The target is the YgiT-type zinc finger domain-containing protein from Eubacterium, possibly a single domain of it.

Target sequence: MELKMTFCPFCQEKHEVELRWENEQYRFDEIVVVYPKAVYYCDRTNNEFVSAGLESDNEEAAYRAYLDQHGRVVADDFEENIVYEEL

Starting minibinder sequence: LRVRIRELKGGYYMIEARGRYYLASDEMELTWFLIRLIMDARRARAVARRALREFRARAARRQ

All structures and binding effects described here are computed predictions, not measurements.

## Step 1: binder position 32

Tyrosine in place of Trp32 is predicted to be neutral, so the starting design remains the reference, the best design so far. From the binder's first helix, tryptophan lies against Ala52, Glu55 and Ser56 on a target helix. The smaller tyrosine keeps the first two contacts and loses Ser56, while the binder's Arg36 gains a salt bridge to Glu55. That gain may offset the loss.

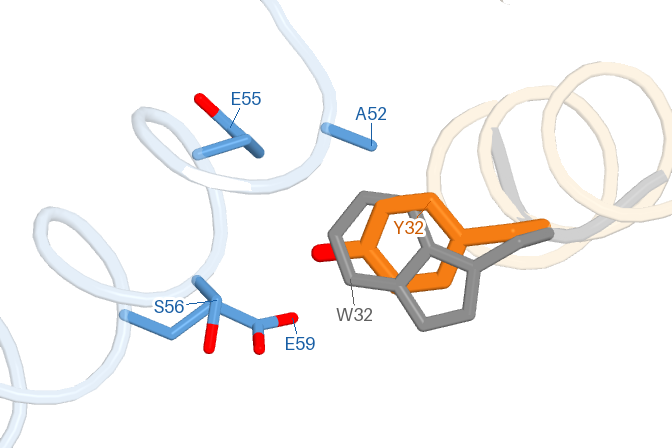
Tyrosine in place of Trp32 near target Ala52, Glu55, Ser56 and Glu59, with the old side chain gray, the new one orange and target residues blue. The close-ups each come from a single predicted structure, whose polar contacts are dashed; the text counts only contacts that most of the models share.

## Step 2: binder position 32

With arginine in place of Trp32, predicted affinity decreases. Arginine could in principle pair with the target's Glu55, but it holds no lasting contact. The binder shifts, and its Phe33 and Arg36 lose their packing against target Ser51 and Glu59, respectively. Together with step 1, this suggests that the site prefers a flat aromatic surface to a flexible, charged chain.

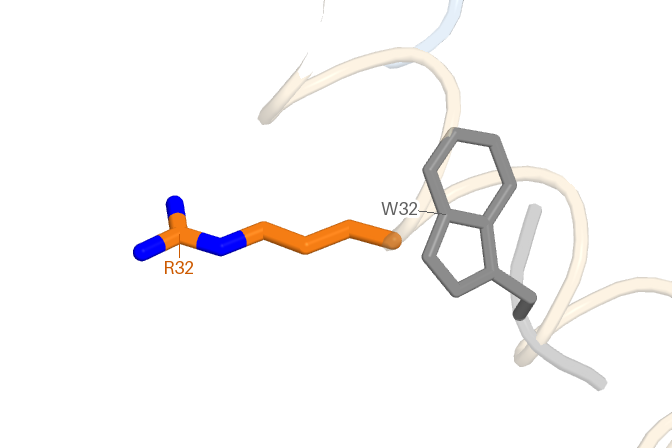
Arginine in place of Trp32, with no target residue near enough to be drawn.

## Step 3: binder position 29

Lysine in place of Glu29 comes out far behind in the prediction. The glutamate, also in the first helix, rests against the target's Ala52. With lysine, the binder cannot be placed reliably, so there are no new contacts to interpret. A positive charge might seem suited to such an acidic target, but it does not help here.

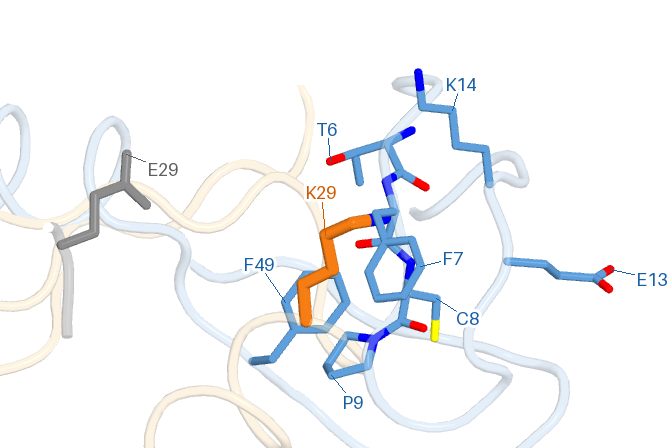
Lysine in place of Glu29, overlaid on the earlier pose, with target residues including Phe7, Pro9, Glu13 and Phe49.

## Step 4: binder position 29

Phenylalanine in place of Glu29 is predicted to impair binding. The ring only grazes target Ala52, and the binder shifts. Its Leu23 gains a backbone hydrogen bond to Ala52, but Trp32 loses target Glu55 and Phe33 loses target Ser51. The cost may lie in this disturbance of neighboring helix contacts.

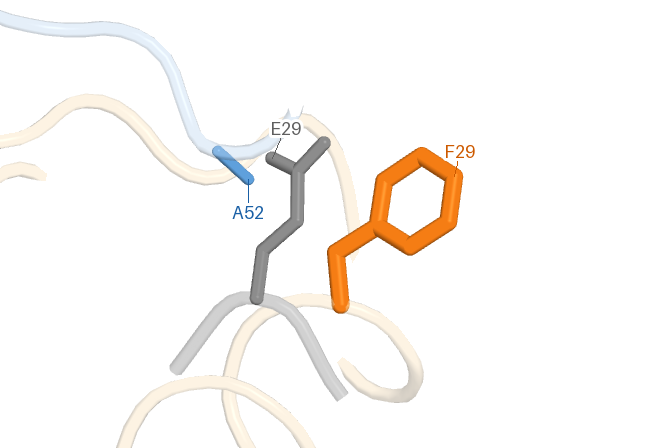
Phenylalanine in place of Glu29, beside target Ala52.

## Step 5: binder position 6

Methionine in place of Arg6 is predicted to be beneficial, and this design becomes the reference. The arginine, in the first strand, only brushes the target's Gln12, and methionine has no persistent target contact. The contacts do not explain the gain, which could arise within the binder itself.

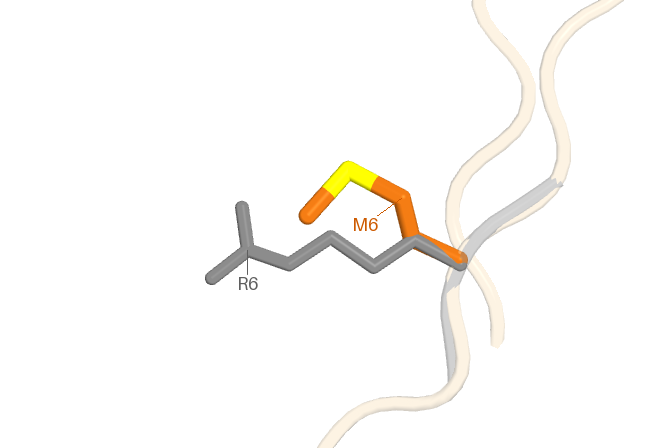
Methionine in place of Arg6, with no target residue within drawing range.

## Step 6: binder position 14

The predicted effect of phenylalanine in place of Met14 is negative. Both side chains reach from the second strand to Pro9 and Phe10 in a target loop, but the binder adopts a different pose with phenylalanine. Flexible methionine may fit this nonpolar patch in a way that a rigid ring cannot.

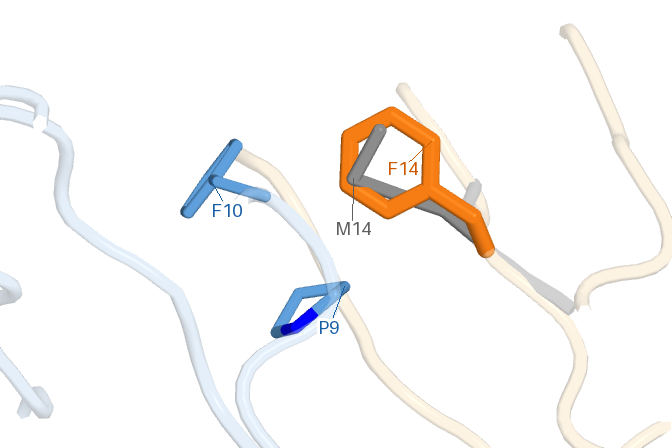
Phenylalanine in place of Met14, next to target Pro9 and Phe10.

## Step 7: binder position 29

Predicted affinity decreases sharply with arginine in place of Glu29. As with lysine, the pose that holds glutamate against target Ala52 gives way to no dependable arrangement. Charge reversal may contribute, but it cannot be the whole explanation, since uncharged phenylalanine also falls behind.

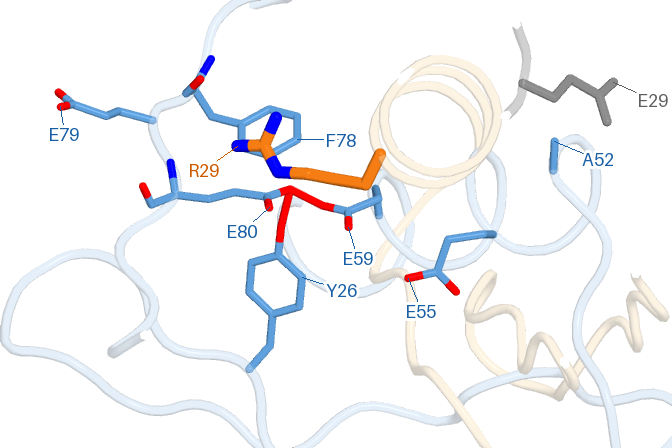
Arginine in place of Glu29, overlaid on the earlier pose, with target residues including Ala52, Glu55 and Glu59.

## Step 8: binder position 29

Leucine in place of Glu29 is predicted to be strongly deleterious. It keeps the contact with target Ala52, yet the binder shifts. Touching Ala52 is evidently not enough. Basic, aromatic and aliphatic replacements all do worse, which suggests that glutamate's charge or shape helps position the helix, although its contacts do not show how.

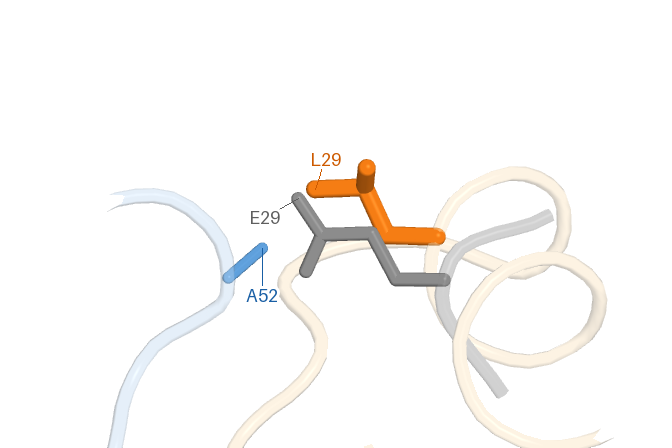
Leucine in place of Glu29, beside target Ala52.

## Step 9: binder position 39

Tryptophan in place of Met39 leaves predicted affinity essentially unchanged, and the reference stands. Neither side chain at this loop position stays in contact with the target, so the added bulk appears to go unused.

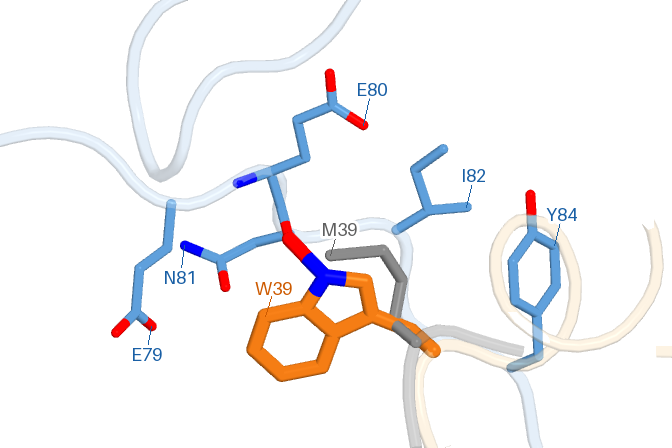
Tryptophan in place of Met39, with target Glu79, Glu80, Asn81, Ile82 and Tyr84.

## Step 10: binder positions 1 and 36

Methionine in place of Leu1, together with glutamine in place of Arg36, comes out level in the prediction, and neither is kept. Leu1 has no stable target contact, whereas in the shifted pose Met1 lies against target Phe78 and forms backbone hydrogen bonds with Glu79, Glu80 and Asn81. In the helix, Gln36 still touches target Glu59 but cannot form arginine's salt bridge. A gain and a loss may cancel, or both may be minor.

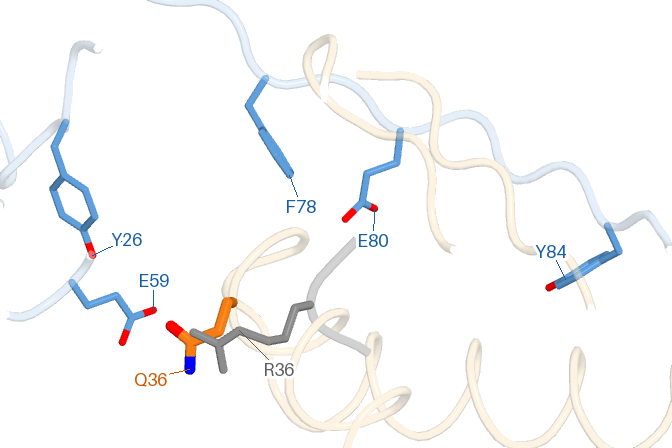
Glutamine in place of Arg36, with target residues including Tyr26, Glu59 and Phe78.

## Step 11: binder positions 18 and 21

Serine in place of Arg18, combined with glutamate in place of Tyr21, is predicted to impair binding severely. Position 18, in a loop, has no sustained target contact before or after. In the third strand, Glu21 keeps tyrosine's contacts with target Phe10 and Phe49 and its backbone hydrogen bond to Val50. However, the pose shifts, and the binder's Arg20 loses its salt bridges to target Glu22 and Glu48 and its contact with Lys37. A carboxylate against two phenyl rings is a plausible cause, but neither mutation is tested alone.

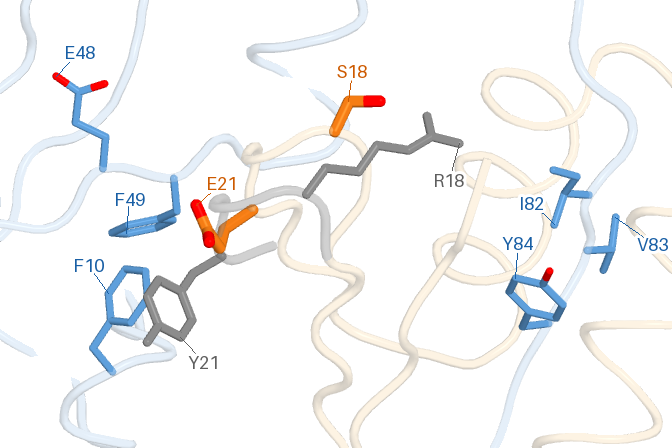
Glutamate in place of Tyr21 and serine in place of Arg18, with target residues including Phe10, Glu48 and Phe49.

## Step 12: binder positions 29 and 36

The predicted effect is strongly negative for phenylalanine in place of Glu29 with isoleucine in place of Arg36. Phe29 only skims target Ala52, and Ile36 hardly reaches target Glu59, losing the salt bridge. As the binder shifts, Trp32 loses target Glu55, and Phe33 loses target Ser51 and Ala52. Phe29 is already unfavorable alone in step 4. Isoleucine may add to the damage, but it is not tested separately.

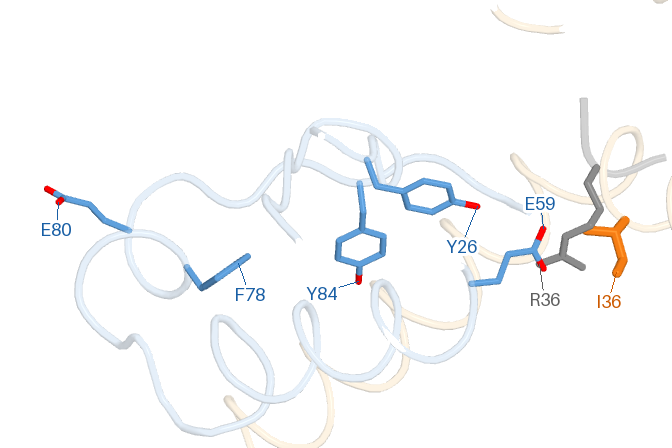
Isoleucine in place of Arg36, with target residues including Tyr26, Glu59 and Phe78.

## Step 13: binder position 33

Leucine in place of Phe33 comes out ahead in the prediction and joins Met6 in the reference. It keeps the contacts with target Ala52 and Glu55 and gives up Ser51. The pose shifts, and the binder's Leu23 adds a backbone hydrogen bond to Ala52. A smaller nonpolar side chain may let the helix and strand settle more snugly. The extra bond is unlikely to suffice by itself, since it also appears in the less favorable designs of steps 2, 4 and 12.

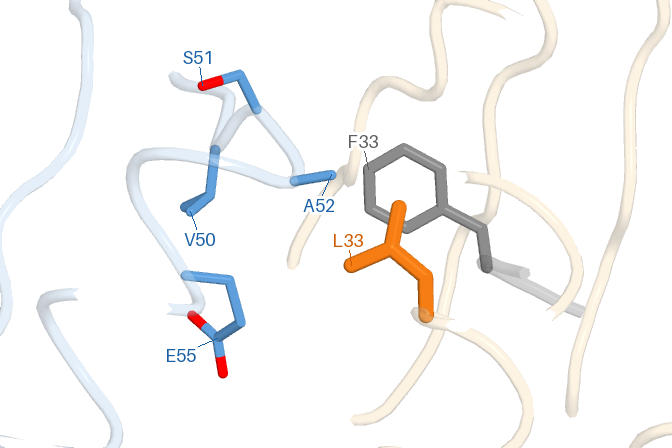
Leucine in place of Phe33, near target Val50, Ser51, Ala52 and Glu55.

## Step 14: binder positions 7 and 39

With proline in place of Glu7 and glycine in place of Met39, predicted affinity increases, and both are carried forward. Neither the first-strand position nor the loop position holds a target contact before or after, so the contacts offer no explanation. Proline restricts the backbone, glycine frees it, and the pair removes a negative charge from a binder facing an acidic target. Any of these could matter, and neither mutation can be credited alone.

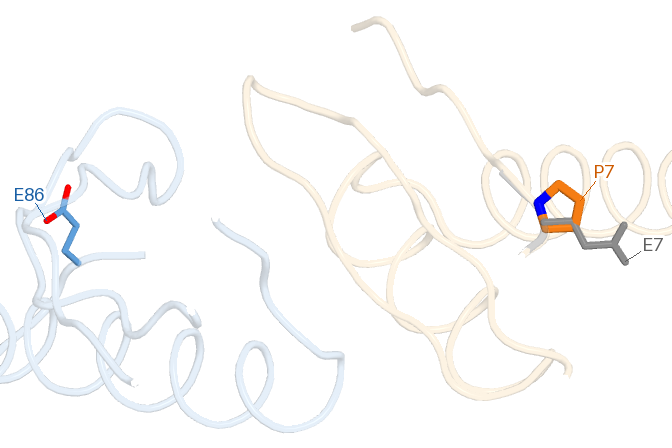
Proline in place of Glu7, with target Glu86.

## Step 15: binder position 33

Glutamine in place of Leu33 is predicted to be deleterious. It still meets target Ala52 but loses Glu55. A polar amide probably suits the methyl group of Ala52 and the aliphatic stretch of Glu55 less well than leucine does. Of the three residues seen here, the compact nonpolar one fares best.

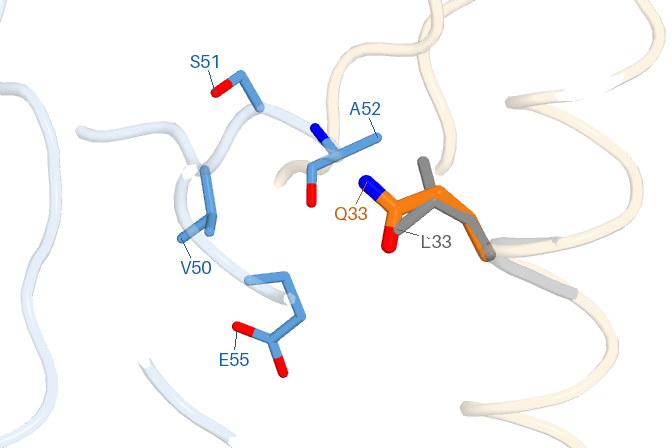
Glutamine in place of Leu33, near target Val50, Ser51, Ala52 and Glu55.

## Step 16: binder position 12

The predicted effect of tryptophan in place of Tyr12 is negligible, so tyrosine stays. Both rings extend from the second strand to the target's Phe7. Either aromatic seems adequate, and the larger one finds no additional partner.

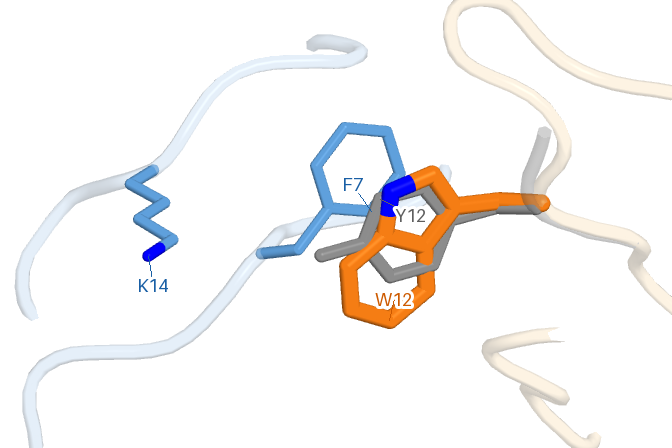
Tryptophan in place of Tyr12, with target Phe7 and Lys14.

## The resulting design

The best design is the reference from step 14, with methionine in place of Arg6, proline in place of Glu7, leucine in place of Phe33 and glycine in place of Met39. It comes out far ahead of the starting design in the prediction, and its interface is modelled with confidence.

Final sequence: LRVRIMPLKGGYYMIEARGRYYLASDEMELTWLLIRLIGDARRARAVARRALREFRARAARRQ

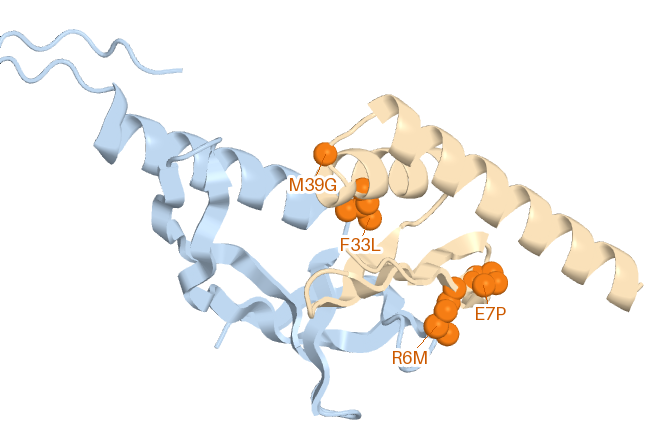
The final complex, with the target pale blue, the binder pale orange and the side chains that differ from the start as orange spheres.

## What the predictions favor

The modelled interface centers on the binder's third strand, where Tyr21 and Leu23 form backbone hydrogen bonds with target Val50, and Leu23 also with Ala52. Binder Leu8, Tyr12, Met14, Tyr21 and Leu23 cover the target's nonpolar patch of Phe7, Pro9, Phe10 and Phe49. The predictions favor methionine over phenylalanine at 14, accept tyrosine or tryptophan at 12, and tentatively argue against an acid at 21. Nearby, binder Lys9 hydrogen-bonds to target Gln12, Tyr22 contacts Val50 and Glu55, and Arg20 pairs with Glu22, Glu24 and Glu48. Positions 8, 9, 20, 22 and 23 are never varied, so their preferences remain open.

Against the target helix, the predictions favor glutamate at binder position 29, an aromatic at 32 and leucine at 33. Arg36 supplies a salt bridge to target Glu59, though its individual worth is unresolved. Away from direct contact, methionine at 6 and the Pro7 and Gly39 pair are favored for reasons the interface does not reveal.

Above all, the predictions argue against replacing Glu29. They also disfavor arginine at 32 and glutamine at 33, and the target's many acidic residues do not make positive charge a safe addition to the binder's helix.